Researcher: The target is a winged helix-turn-helix transcriptional regulator from Streptomyces: MARIRLDEGDGATCGVAAAISVIDGKWKTTLLWMLESGPHRPGELRRKVRGISEKVLTQALREMERDGLVHRETHDVVPPKTVYSLTESGLALSLMLAPLSDWGHGHLDRLAEERAAS

The starting nanobody, numbered sequentially along its chain, is: QVQLQESGGGLVQPGGSLRLSCAASGSISSANTLGWYRQAPGKQRELVAAIVSGSRTYYADSVKGRFTISRDNAKNTVYLQMNSLKPEDTAVYYCTARYSGFEPGYWGQGTQVTVSS

Folding the sequences together gives this model.
Amino acid sequence: MARIRLDEGDGATCGVAAAISVIDGKWKTTLLWMLESGPHRPGELRRKVRGISEKVLTQALREMERDGLVHRETHDVVPPKTVYSLTESGLALSLMLAPLSDWGHGHLDRLAEERAAS
Amino acid sequence: QVQLQESGGGLVQPGGSLRLSCAASGSISSANTLGWYRQAPGKQRELVAAIVSGSRTYYADSVKGRFTISRDNAKNTVYLQMNSLKPEDTAVYYCTARYSGFEPGYWGQGTQVTVSS
């Protein structure tokens, strides 16, 4: 499957493709949902998102920060305390995913019904 | 299981105001997200306003400064105060509550708002 190229210069950038590009991967949508409830330290996120490694979590959060979805705040205490929260843009994207998730659940239900009927 | 019921919609002239209410059959104090969406005919449903984690608010750019979302936990009710209404605000308005990011949210049946001379 060909990857969508946002820099191809055909005079249009598809907004859906742009949105998908910032949540691409296994963990970013889950992290968005977790951060909707408020600021989290990386250790809290790691405990709530079962199966994510510290390395993968750190990389995902840095990518989300680069894409403007999360804000990283580090407090000058000993040991240093890092907290992540959603930016306004990240919050908007996370909230817009709710209807899409509802569609997805319905789609999975339809597929399960078709499989049971066969 | 939570049921949501919107009310307060209707016909209003441009520049007018309406307050929408969304009564919940269960506690809204534990909801992670309380929100209002709207859908005009032939258009996709769009996010209008939300309260997240009990206090953080979000507003779409098209409604900032005109709409205010609020909640009354004692009454299990979410409100949308809509001021300076424009014809572009004409839509069915839906209330939503989400208690977990891993489960589908709850939605009301919607209330019609029509802004017309």

Modeller: All structures and effects here are model predictions, untested by experiment.

Researcher: The first candidate is Y59D, at a CDR2 tyrosine that only grazes target E88. What happens?

Modeller: Computed binding is essentially unchanged, so the starting design remains the running best. Aspartate also just grazes E88, suggesting this position contributes little.

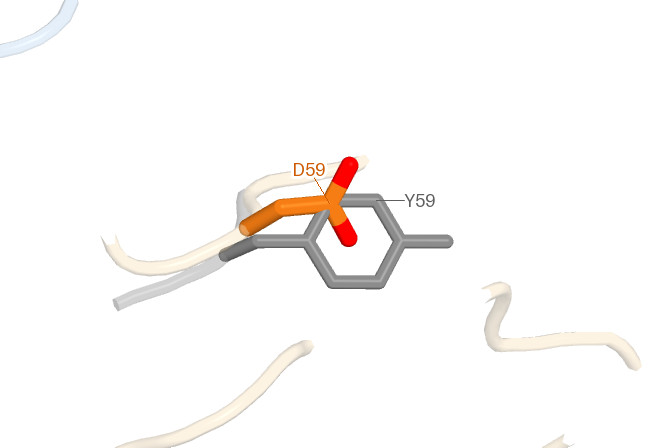
Y59D, with no target residue near enough to draw; close-ups show the old side chain gray, the new one orange and target residues blue. Only one of the repeated predictions is pictured each time, with dashes for its possible hydrogen bonds; some don't hold up in repeat predictions, and the text doesn't count them.

Researcher: In CDR1, T33 hydrogen-bonds to target E36. What about T33E?

Modeller: The modelled interface improves, making this the running best. Glutamate packs against target W33, E36 and L95, and binder N32 gains contact with W33. The added packing seems to outweigh several lost hydrogen bonds and the like charge of E36 nearby.

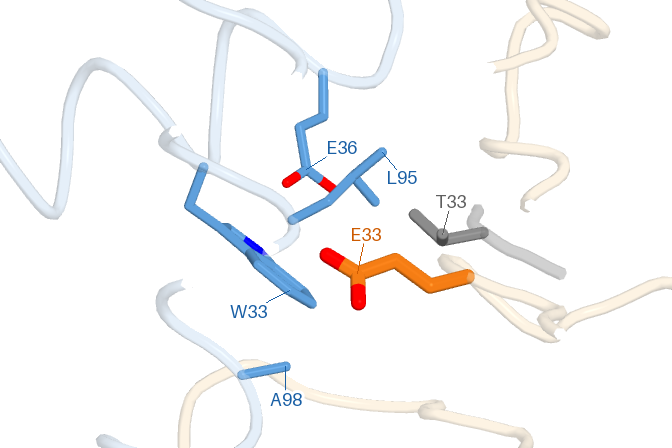
T33E with target W33, E36, L95 and A98.

Researcher: R98 in CDR3 lies against target W33 and A98, hydrogen-bonds to the A98 backbone and forms a salt bridge with target D102. How does R98N fare?

Modeller: It is computed to be unfavorable and is dropped. Asparagine scarcely reaches A98 and loses the other contacts, probably because it is short and uncharged.

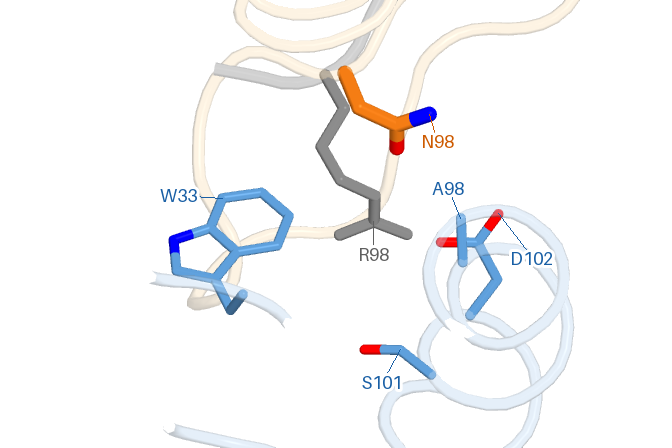
R98N with target W33, A98, S101 and D102.

Researcher: And N32Y? This CDR1 asparagine touches target W33 and hydrogen-bonds to E36.

Modeller: Computed binding goes down sharply, with no reliable placement for the nanobody. The ring may be too bulky for a site suited to a small polar group. N32 stays.

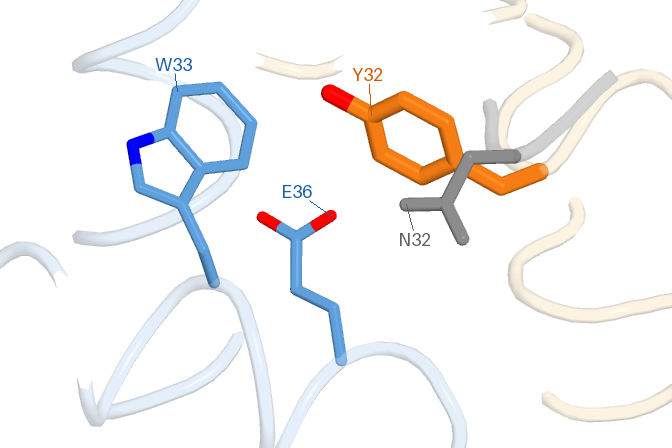
N32Y with target W33 and E36.

Researcher: E33D shortens the binder glutamate that packs against target W33, E36 and L95. What follows?

Modeller: The modelled interface deteriorates, so E33 is kept. Aspartate still touches L95 but loses the packing on W33 and E36. It apparently bears the same charge repulsion with less to offset it.

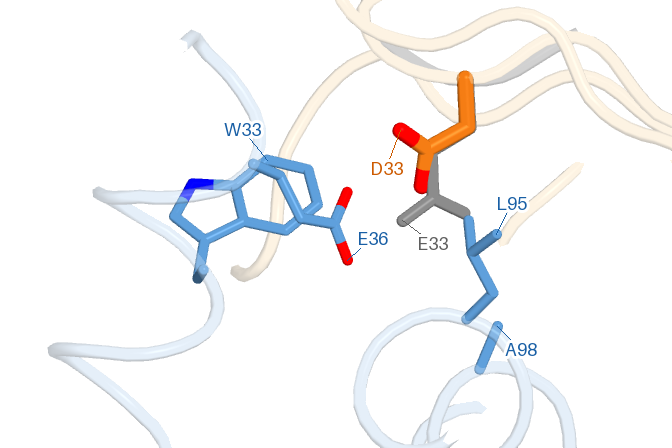
E33D with target W33, E36, L95 and A98.

Researcher: What does R98E do to the arginine that contacts target W33, A98 and D102?

Modeller: It is computed to be strongly unfavorable, and the binding mode becomes uncertain. An acid facing D102 would likely turn attraction into repulsion. R98 remains.

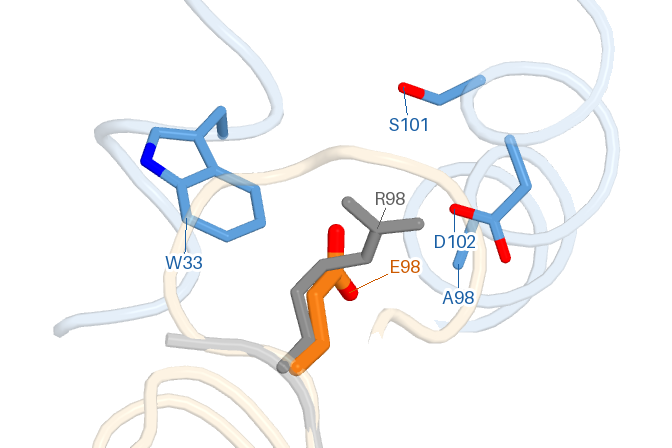
R98E, overlaid on the earlier design's pose, with target W33, A98, S101 and D102.

Researcher: In CDR2, R56 hydrogen-bonds to the backbone of target L86 and T87, pairs with E88 and packs on L91. What about R56Y?

Modeller: Computed binding goes up, and the mutation joins T33E in the running best. Tyrosine gives up those contacts to rest on target G38. Binder G54 gains a backbone hydrogen bond with target E36, and binder Y58 reaches target M96. The loop may sit better, with the ring covering the backbone that glycine leaves exposed.

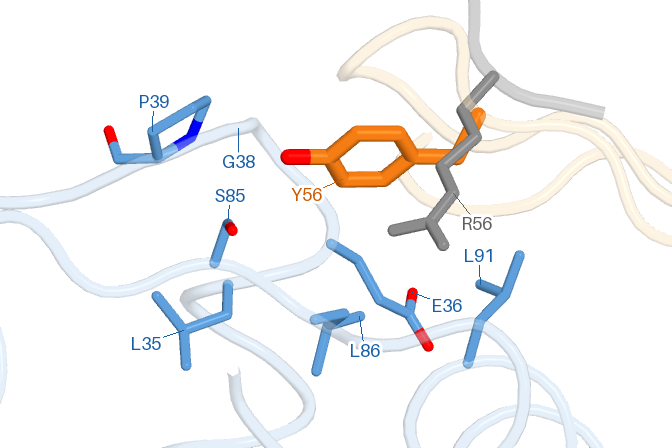
R56Y with target L35, E36, G38, P39, S85, L86 and L91.

Researcher: F102 in CDR3 now only brushes target H105. How does F102K do?

Modeller: The modelled interface deteriorates badly, leaving no dependable pose, so F102 stays. That faint contact doesn't explain the result, though the ring might support the loop's shape.

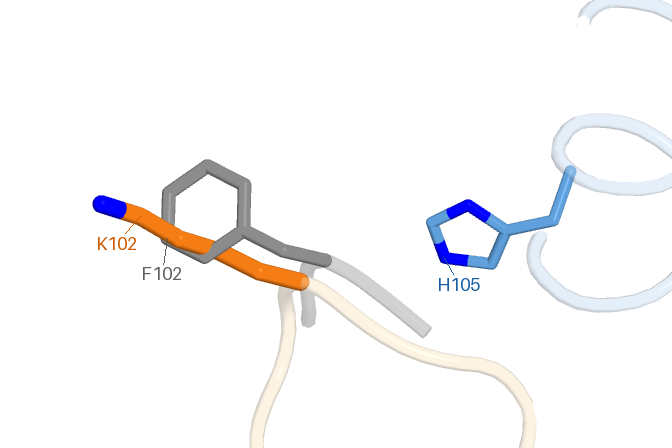
F102K with target H105.

Researcher: Y58 in CDR2 covers target A92, L95 and M96. What happens with Y58I?

Modeller: Computed binding falls steeply and the docking becomes uncertain. Isoleucine is hydrophobic too, but probably cannot span this helix face as a flat ring does. Y58 is retained.

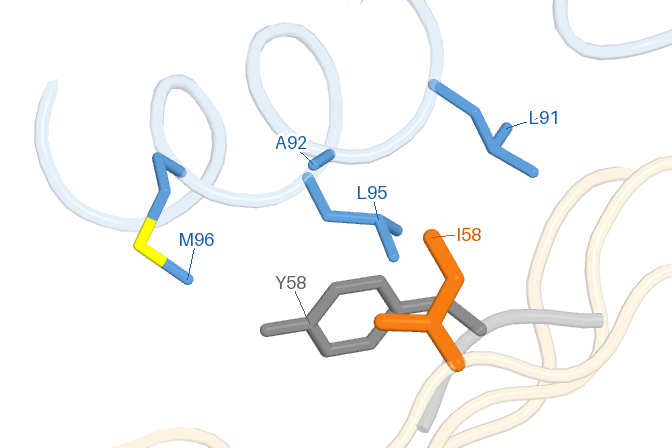
Y58I with target L91, A92, L95 and M96.

Researcher: G101 in CDR3 makes only glancing contact with target W33, S101 and H105. And G101I?

Modeller: This is computed to be favorable and enters the running best. Isoleucine packs against W33, and its backbone hydrogen-bonds to H105. Covering the tryptophan plausibly outweighs the loss of binder R98's hydrogen bond to target A98.

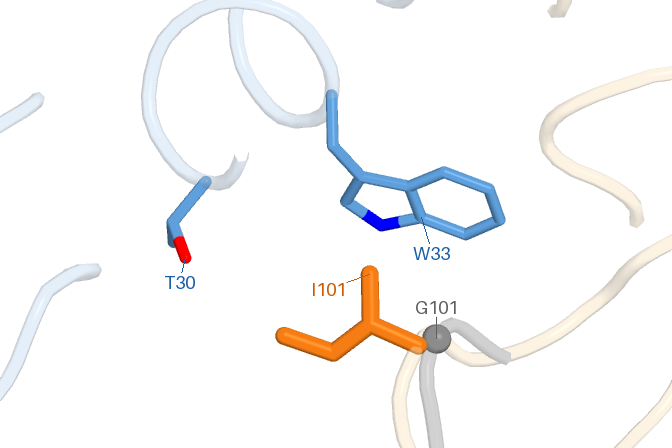
G101I with target T30 and W33.

Researcher: Binder R98 still packs on target W33 and A98 and pairs with D102. What about R98F?

Modeller: The modelled interface deteriorates severely, with no trustworthy arrangement of the complex. Arginine stays. All three replacements remove the positive charge, which suggests the salt bridge matters alongside packing.

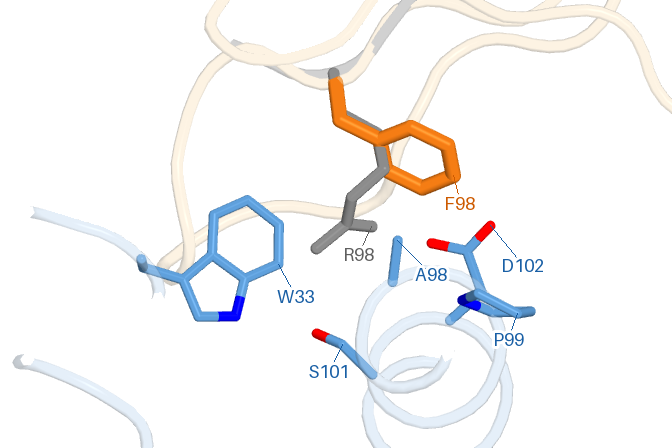
R98F with target W33, A98, P99, S101 and D102.

Researcher: G54 in CDR2 shares a backbone hydrogen bond with target E36. How does G54L fare?

Modeller: Computed binding goes down a long way, so glycine is kept. Leucine makes no lasting target contact, and binder N32 loses its hydrogen bond to the target W33 backbone. Neighboring residues gain contacts, but the turn may need glycine's flexibility.

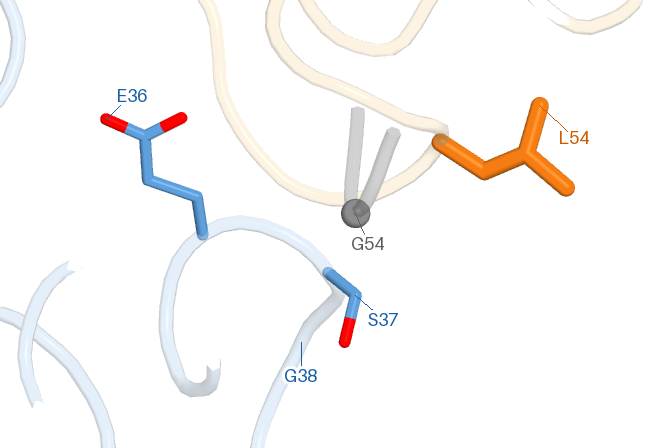
G54L with target E36, S37 and G38.

Researcher: E33Y puts a ring where the binder's glutamate meets target W33, E36 and L95. What is predicted?

Modeller: It is computed to be highly unfavorable, and no convincing pose emerges. Although it removes the like charge beside E36, tyrosine may be too wide for the space. E33 remains.

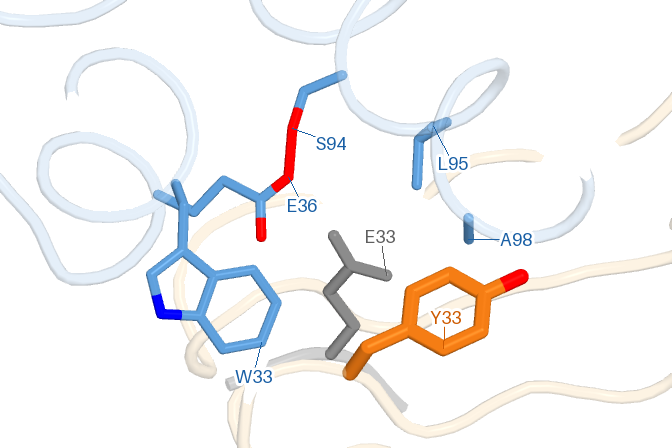
E33Y with target W33, E36, S94, L95 and A98.

Researcher: V52 in CDR2 sits against target E36 and L91. What does V52P do?

Modeller: The modelled interface deteriorates, and valine stays. Proline barely meets E36, L91 and L95. Binder S53 loses its packing on target S37, and binder Y56 shifts from target G38 toward E36 and L86, suggesting that proline reshapes the loop.

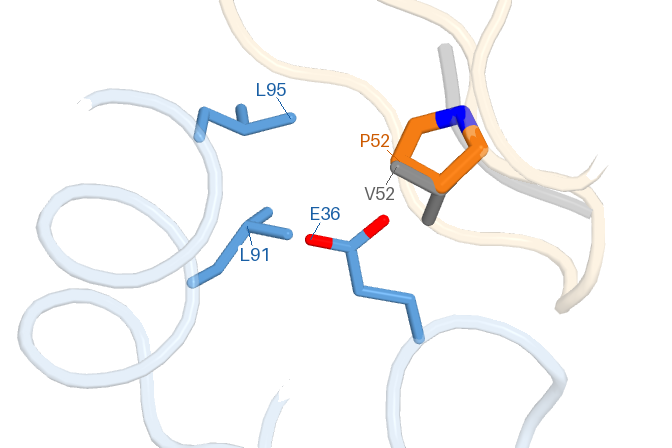
V52P with target E36, L91 and L95.

Researcher: Binder I101 packs on target W33, with a backbone hydrogen bond to H105. What about I101L?

Modeller: Computed binding holds about level, so the running best keeps isoleucine. Leucine preserves both contacts and adds target T30. Either branched hydrophobic side chain seems adequate.

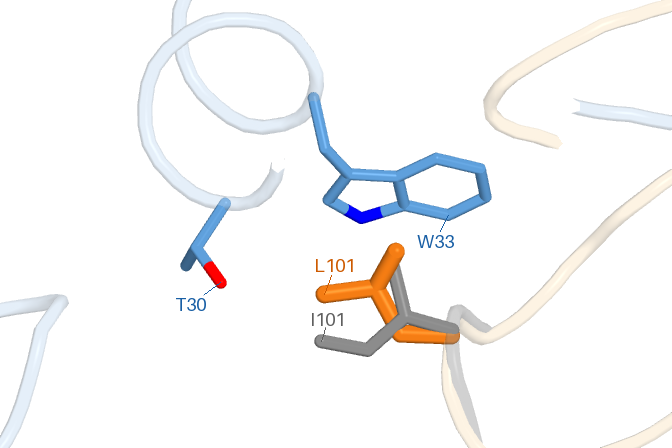
I101L with target T30 and W33.

Researcher: Y99 in CDR3 hardly touches target W33. How does Y99R turn out?

Modeller: Computed binding drops markedly, and Y99 is retained. Arginine finds no steady partner on the target. Despite some gains elsewhere, binder R98 loses its packing on W33, N32 its hydrogen bond to that residue, and S53 its packing on target S37. Tyrosine may help position the loops.

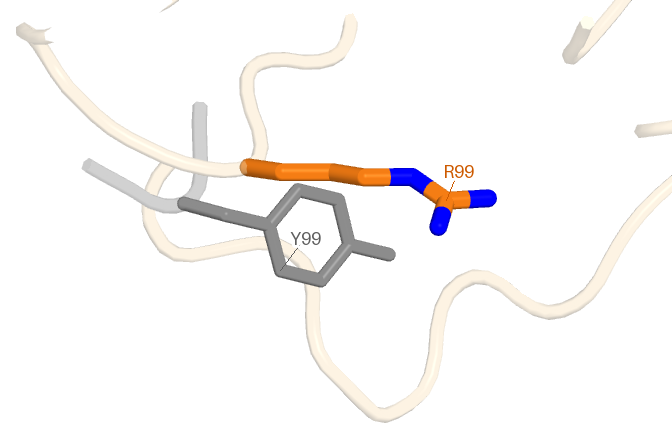
Y99R, with no target residue near enough to draw.

Researcher: E33K reverses the charge of the binder residue lying against target W33, E36 and L95. What happens?

Modeller: The modelled interface deteriorates greatly, and the nanobody has no well-defined position. E33 stays. Lysine might be expected to pair with E36, so the contacts don't explain this; neither length nor opposite charge appears sufficient here.

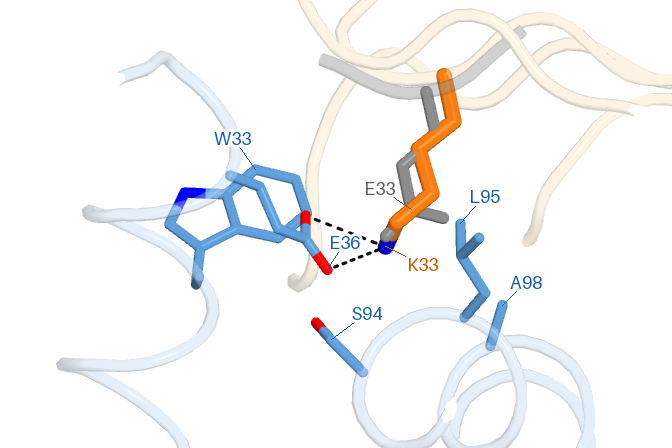
E33K with target W33, E36, S94, L95 and A98.

Researcher: Which design is best overall?

Modeller: T33E+R56Y+G101I has far better computed binding than the start, with a confidently predicted interface. Its sequence is: QVQLQESGGGLVQPGGSLRLSCAASGSISSANELGWYRQAPGKQRELVAAIVSGSYTYYADSVKGRFTISRDNAKNTVYLQMNSLKPEDTAVYYCTARYSIFEPGYWGQGTQVTVSS

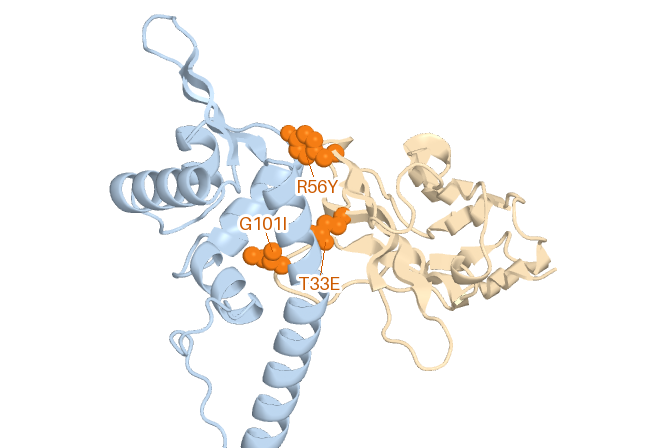
The final complex, target pale blue and binder pale orange, with side chains that differ from the start as orange spheres.

Researcher: What does this target want from a binder?

Modeller: The predictions favor covering target W33 and the helix face around L95, with polar anchors alongside. Around W33, the binder does best with a small polar N32, glutamate at 33, isoleucine or leucine at 101, and arginine at 98, which also pairs with target D102. On the helix face, they favor valine at binder 52 against target L91 and tyrosine at 58 over A92 and L95, where binder L47 and A50 also pack. Along target E36 to G38, they favor glycine at binder 54 and tyrosine at 56.

They argue against rings at binder 32 or 33, aspartate or lysine at 33, losing the positive charge at 98, proline at 52, leucine at 54 and isoleucine at 58. They also disfavor swapping the binder's Y99 or F102 for a basic residue, even though both rings barely contact the target.